# Fitting a nanobody to the helices of bacteriohemerythrin

A tryptophan sits at one end of a helical patch on bacteriohemerythrin from Methyloversatilis, our target. Beside it lie valines and leucines, bordered by charged residues and a short loop.

Target sequence: MSALTLKPEHVLGLPPMDDIHHEFMRLLAALDDAPDAGQLPVLDALLAHTEAHFAQEDVWMDASDFPPMHCHRGEHERVLEVLHEVRRLAAGGDHGIVRTLVRELPQWFEHHASTMDTVLAEHIAATGYIAETTLDGLVTT

Starting nanobody: QLQLVESGGGLVQAGGSMRLSCAASRNVEDYYVGWHRQAPGKQRELVAKIISQSTDYADSVKGRFTISRDNTKNTVYLQMNSLKVEDTAVYYCAAWGILGTNSYWGQGTQVTVSS

Predicted complex (target, then binder):
């Protein structure tokens, strides 16, 4: 049973973003728990969630005129490229690459949340922009 | 800390073969390990990389170079066949995480292909 969860120090105080981050960690924990034969469906769910997650942040960054938006989006695009490559290798039978992802992605997330997402959440608060989840599939209801 | 040490470089005639080794100070199974090369006046370029069960090669070396790994020795190899003068470069071993957050580099080994 995976111990992966959203740590209290990574809760940003912006509920729609925090809810998305909780779901991200739930899916990553599910991937950690998946047997080799069950990896792909969970990886697909994580990938779909992550695409929607980053697209939602793009909406918020654009609507709030977030100054470093291009750097934030660039990091998101880089990570999605990695996730798509992992998915391609996993589809070819490489179960080990998926376990590597489960070990590496939490570290990336913790750094990203504590740096780039924190700056975005502070910007949203400072500008008074009302961030709402507008895309489907970001949280389990 | 991860340390990488290259060996096996030197002088070889065109058409010949050479094998480079990259010895890692600890297990690198979770890392991309790859070979980059830098010819004089050129940008460093990725030549070959290996992660888990997967390998990938630059177009310029496909069919001539083979990257492989012996996890019991924490060593990655580059077998270079049908060498050409344009393969002359300093070859660097590198290791990096799949998310690119940590990267480690060896000191480089010179490969010189004479006509």
């Amino acid at each position: 049973m995976s111990a992966l969860t959203l740590k209290p120090e990574h809760v940003l105080g912006l509920p729609p973003m925090d809810d998305i981050h909780h779901e991200f960690m739930r899916l990553l924990a599910a991937l950690d728990d998946a047997p080799d034969a069950g990896q792909l469906p969970v990886l697909d769910a994580l990938l779909a969630h992550t695409e929607a997650h980053f697209a939602q942040e793009d909406v918020w960054m654009d609507a709030s005129d977030f100054p470093p938006m291009h750097c934030h989006r660039g990091e998101h695009e880089r990570v999605l490229e990695v996730l798509h490559e992992v998915r391609r290798l996993a589809a070819g039978g490489d179960h080990g690459i998926v376990r590597t992802l489960v070990r590496e992605l939490p570290q990336w997330f913790e750094h990203h949340a504590s740096t780039m997402d924190t700056v975005l959440a502070e910007h949203i608060a400072a500008t008074g922009y009302i961030a709402e989840t507008t895309l489907d599939g970001l949280v389990t209801t | 800390q991860l340390q990488l040490v290259e060996s096996g470089g030197g002088l070889v005639q065109a058409g010949g073969s050479m094998r480079l080794s990259c010895a890692a100070s600890r297990n690198v199974e979770d890392y991309y390990v790859g070979w980059h090369r830098q010819a004089p006046g050129k940008q460093r370029e990725l030549v070959a990389k290996i992660i888990s069960q997967s390998t990938d090669y630059a177009d310029s070396v496909k069919g001539r170079f083979t990257i492989s790994r012996d996890n019991t020795k924490n060593t990655v190899y580059l077998q270079m066949n049908s060498l050409k003068v344009e393969d002359t470069a300093v070859y660097y071993c590198a290791a990096w995480g799949i998310l690119g957050t940590n990267s480690y580099w060896g000191q480089g080994t010179q490969v010189t292909v004479s006509s």

Every structure and binding outcome here is computed rather than measured. Each mutant is compared with the reference, meaning the best design so far. Residues are numbered sequentially along each chain, not by an antibody scheme.

## 1. I98L

Q: The binder's I98, in CDR3, rests against target V82, T100, L101 and E104. Should I98L go into the affinity-maturation round?

A: It is optional, as predicted binding seems unaffected. Leucine trades target E104 for V86 and keeps the other contacts, suggesting that either hydrophobic shape fits. The reference keeps I98.

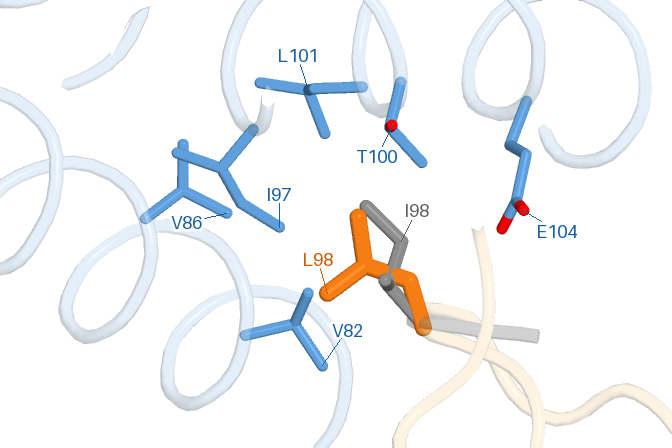
I98L, with the old side chain in gray, the new one in orange, and target V82, V86, I97, T100, L101 and E104 in blue. In every panel, a dashed line is a polar contact in that particular model; the text follows the consensus of the predictions, so the two can differ.

## 2. S52K

Q: In CDR2, the binder's S52 hydrogen-bonds to target D94. True or false: S52K strengthens binding.

A: False; predicted binding gets weaker. Lysine forms a salt bridge with target D94 and touches target I97, while binder T101 meets target W108. A long, flexible side chain may be a poor substitute for a short hydrogen bond, even with a complementary charge.

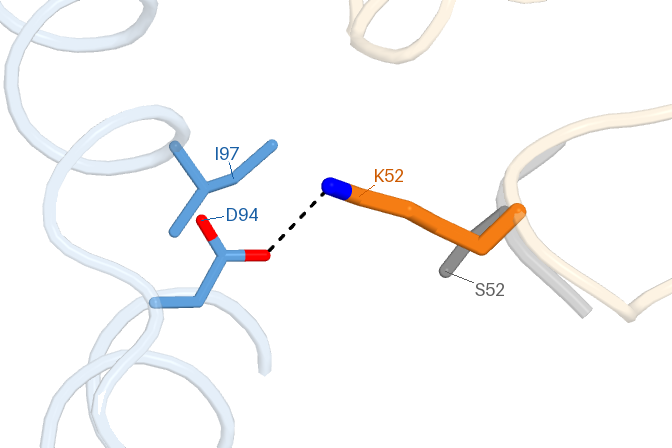
S52K beside target D94 and I97, with the old binder laid onto the new pose.

## 3. S54W

Q: The binder's S54, also in CDR2, lies against target L89. Does S54W outperform the reference?

A: No, it is predicted to underperform. Tryptophan still touches target L89 and binder T101 reaches target W108, but binder D30 no longer nestles against target T100. The bulky ring may nudge the rest of the interface out of place.

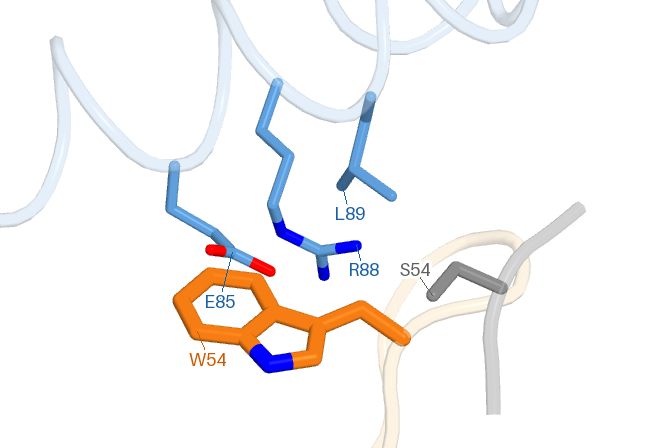
S54W with target E85, R88 and L89.

## 4. L99E

Q: The binder's L99, in CDR3, sits among target V79, V82, E104, L105 and W108, with a backbone hydrogen bond to R78. Should L99E be carried forward?

A: No; it seems to undermine binding in the model. The nanobody adopts a different pose, where E99 only grazes target C71 and M116. Burying a charge in the original, largely hydrophobic patch is probably too costly.

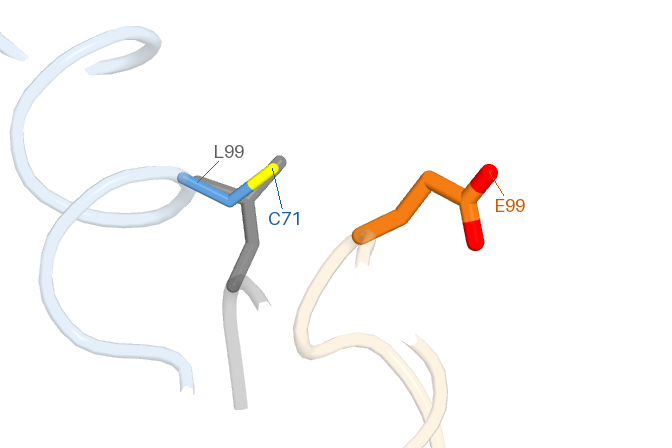
L99E near target C71, with the old binder laid onto the new pose.

## 5. D56E

Q: The binder's D56, in CDR2, has no consistent contact with the target. True or false: D56E strengthens binding.

A: True, predicted binding improves, and this mutant becomes the reference. Glutamate carries the same charge on a longer side chain, but it finds no steady partner either, so the contacts do not explain the gain.

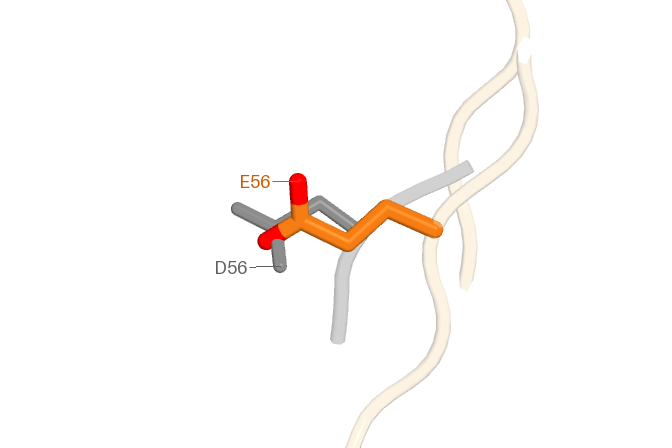
D56E, with no target residue close enough to be drawn.

## 6. D30Q

Q: In CDR1, the binder's D30 leans on target T100 and R103, hydrogen-bonding to the first and forming a salt bridge with the second. The like charge of target E104 is nearby. Does D30Q outperform the reference?

A: No, it underperforms in the prediction. Glutamine touches and hydrogen-bonds to target R103, but the salt bridge and T100 contacts disappear. Binder S52 also stops resting on target I97, and binder Q53 loses its backbone hydrogen bond to target D94. The negative charge seems worth keeping despite its acidic neighbor.

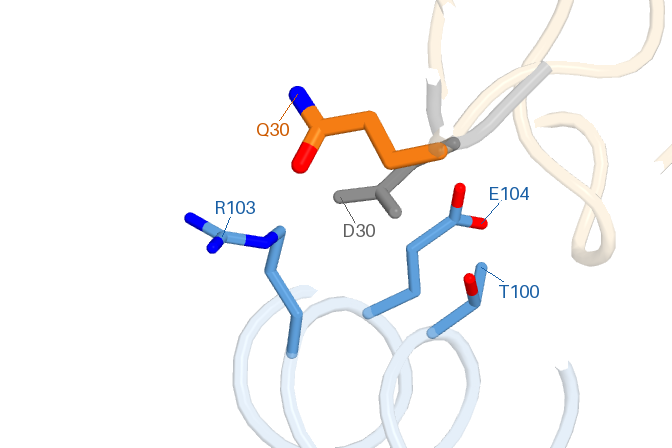
D30Q with target T100, R103 and E104.

## 7. S54W with E56 in place

Q: In the current reference, binder S54 touches target L89 and also hydrogen-bonds to D94. Should S54W go into the maturation round on this background?

A: No; it is predicted to undermine binding severely. Tryptophan lies against target E85 instead. Binder S52 loses its contacts with target I97, including a hydrogen bond to the backbone, and binder D30 is no longer near target E104. The ring probably disrupts a close CDR2 fit that serine supports.

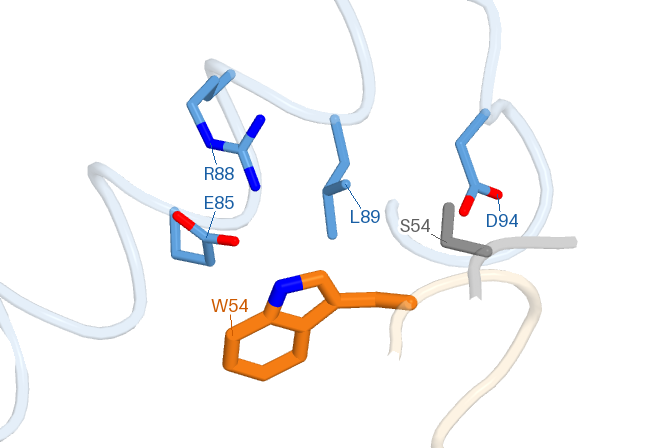
S54W with target E85, R88, L89 and D94.

## 8. S54F

Q: Phenylalanine offers a smaller ring in place of binder S54, which contacts target L89 and D94. True or false: S54F strengthens binding.

A: False; predicted binding gets much weaker. No reliable pose emerges, so there are no new contacts to interpret. Together with the tryptophan mutants, this suggests that the position suits a small polar residue better than an aromatic one.

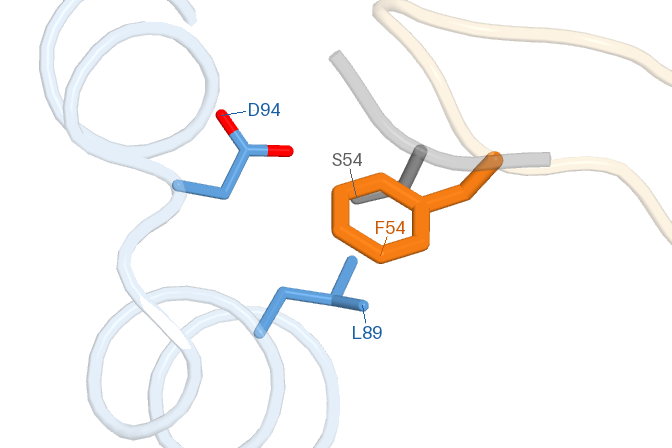
S54F with target L89 and D94.

## 9. I98L with E56 in place

Q: Binder I98 now touches target T100, L101 and E104. Does I98L outperform this reference?

A: No, the two are predicted to perform alike. Leucine again settles against target V82, V86, T100 and L101, supporting the idea that this surface accepts either isomer. I98 stays.

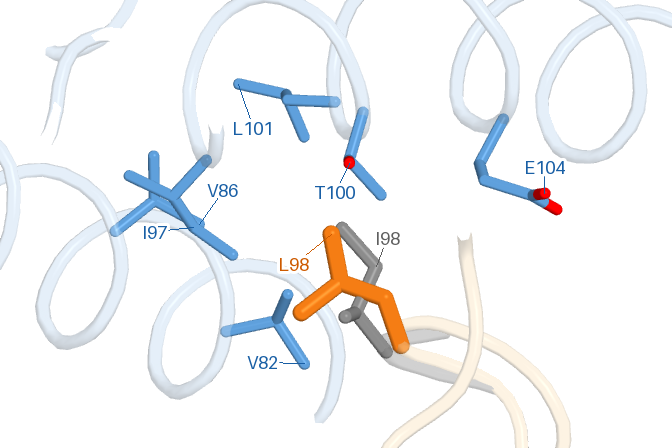
I98L with target V82, V86, I97, T100, L101 and E104.

## 10. L99K

Q: Binder L99 still sits among target V79, V82, E104, L105 and W108, with its backbone hydrogen bond to R78. Should L99K be carried forward?

A: No; it appears to undermine predicted binding badly, and the nanobody cannot be placed with confidence. Lysine could in principle pair with target E104, but both charges have now fared poorly here. The hydrophobic neighbors probably matter more.

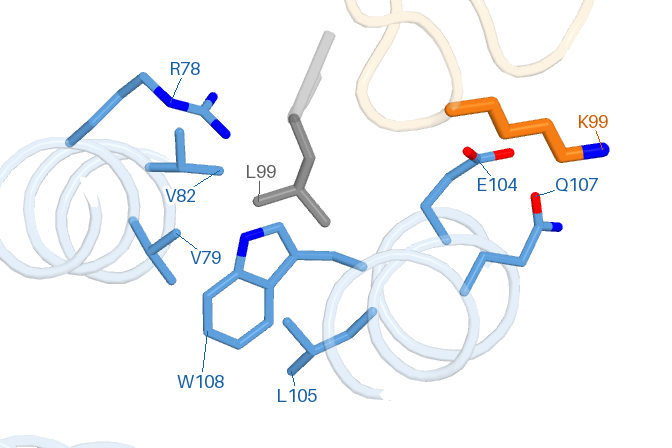
The L99K mutant laid onto the earlier design's pose, with target R78, V79, V82, E104, L105, Q107 and W108.

## 11. D30G

Q: Binder D30 holds target T100 by a hydrogen bond and R103 by a salt bridge, close to E104. True or false: D30G strengthens binding.

A: False; modelled binding weakens. Glycine only brushes target I97 and T100. Binder I98 gains a backbone hydrogen bond to target E104, but binder S52 lets go of target I97, and binder Q53 loses its backbone bond to target D94. As with glutamine, removing the aspartate seems to loosen CDR2 as well.

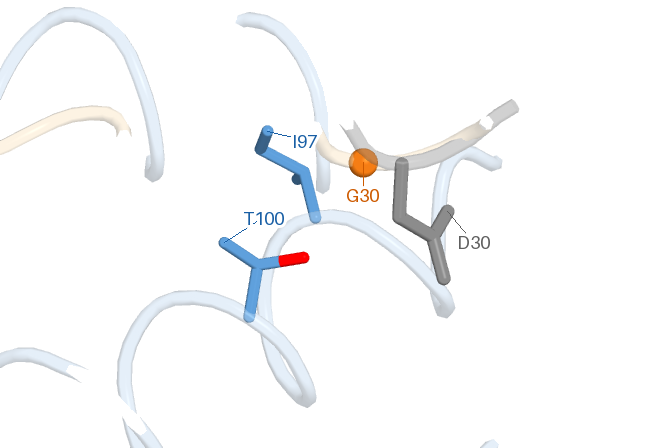
D30G near target I97 and T100, with the old binder laid onto the new pose.

## 12. I51V

Q: The binder's I51, in CDR2, rests against target I97. Does I51V outperform the reference?

A: Yes, it is predicted to outperform, making I51V/D56E the new reference. Valine touches the same target residue, so the contacts offer no clear explanation. A side chain one carbon smaller may simply let the loop settle more comfortably.

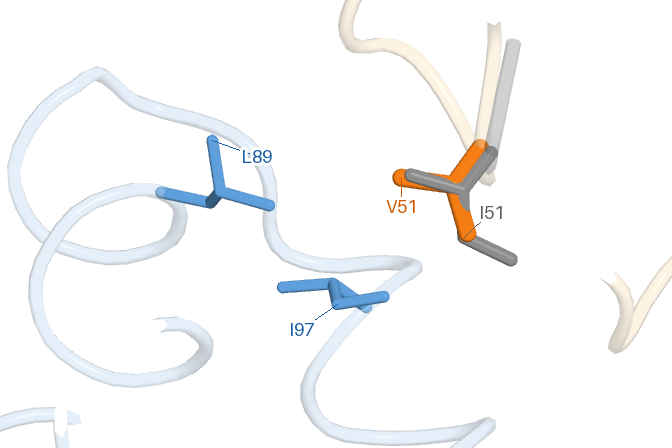
I51V with target L89 and I97.

## 13. L99T

Q: In this reference, binder L99 contacts target V82, E104 and L105 and retains the backbone hydrogen bond to R78. Should L99T go into the maturation round?

A: No; it seems to cut predicted binding sharply. Threonine keeps the backbone bond and touches target L105 and W108, but loses V82 and E104. Avoiding a charge is apparently not enough, and the patch probably needs leucine's nonpolar bulk.

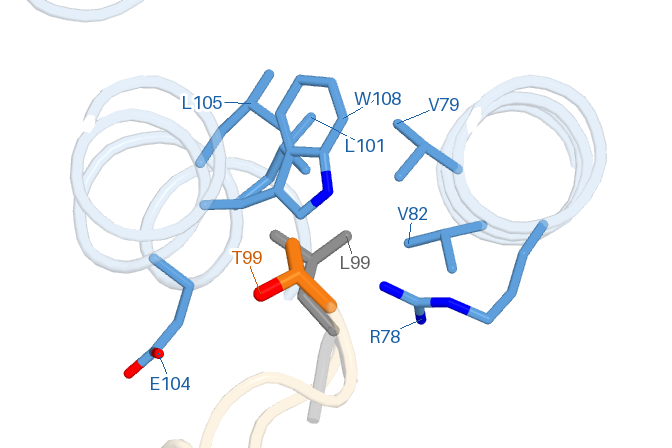
L99T with target R78, V79, V82, L101, E104, L105 and W108.

## 14. E56D

Q: Binder E56 now forms a salt bridge with target R88, near the like charge of target E85. True or false: E56D, a return to the starting residue, strengthens binding.

A: False; computed binding gets far weaker, so E56 stays. Aspartate makes no lasting contact and is probably too short to reach target R88. Reach might also underlie the earlier gain from D56E, although that model shows no steady bridge.

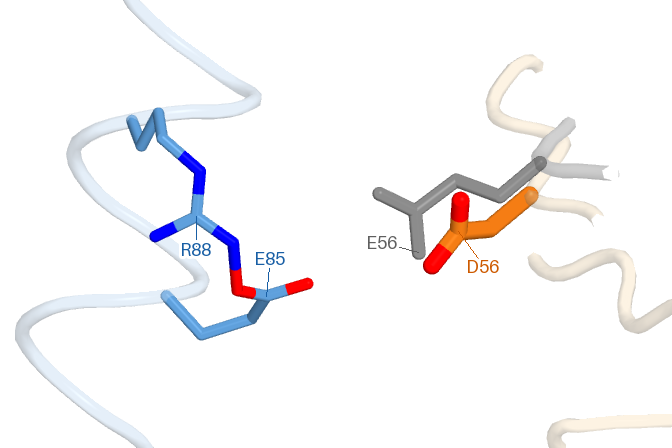
E56D with target E85 and R88.

## 15. G97R

Q: The binder's G97, in CDR3, has no regular partner on the target. Does G97R outperform the reference?

A: Yes, it outperforms in the prediction and is kept. Arginine forms a salt bridge with target E104, and neighboring binder I98 regains contact with target V82. The likely benefit is a new charge pair at the edge of the hydrophobic patch, added without giving up an existing side-chain contact.

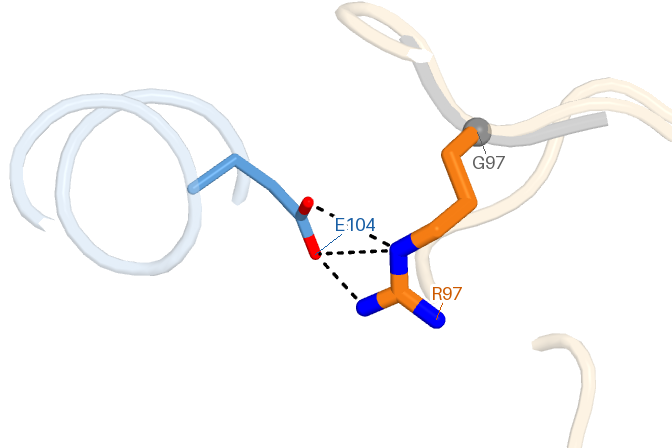
G97R with target E104.

## What this target wants

The best design overall is I51V/D56E/G97R. It is predicted to bind far better than the starting nanobody, and its interface is modelled with confidence.

Final sequence: QLQLVESGGGLVQAGGSMRLSCAASRNVEDYYVGWHRQAPGKQRELVAKIVSQSTEYADSVKGRFTISRDNTKNTVYLQMNSLKVEDTAVYYCAAWRILGTNSYWGQGTQVTVSS

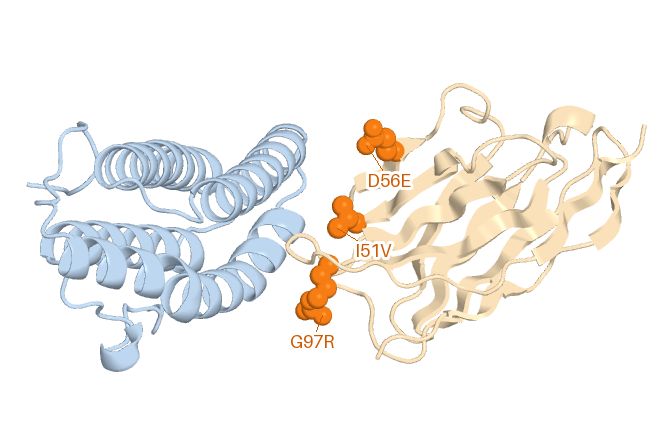
The whole final complex, with the target in pale blue, the binder in pale orange and the I51V/D56E/G97R side chains as orange spheres.

The predictions favor a hydrophobic CDR3 center. Binder L99 lies against target V79, V82, E104 and L105, while binder position 98 accepts isoleucine or leucine against target V82, T100 and L101.

Around that center, they favor complementary charges with enough reach: binder D30 for target R103, binder E56 for target R88, and binder R97 for target E104. Near the target's loop they favor compact side chains, with binder V51 against target I97 and binder S52 and S54 hydrogen-bonding to target D94. Binder Q53 adds backbone hydrogen bonds there, though no mutant tests it.

In the binder, the predictions argue against a charged or small polar residue at 99, an aromatic ring at 54, lysine at 52, a shorter acid at 56 and the loss of aspartate at 30.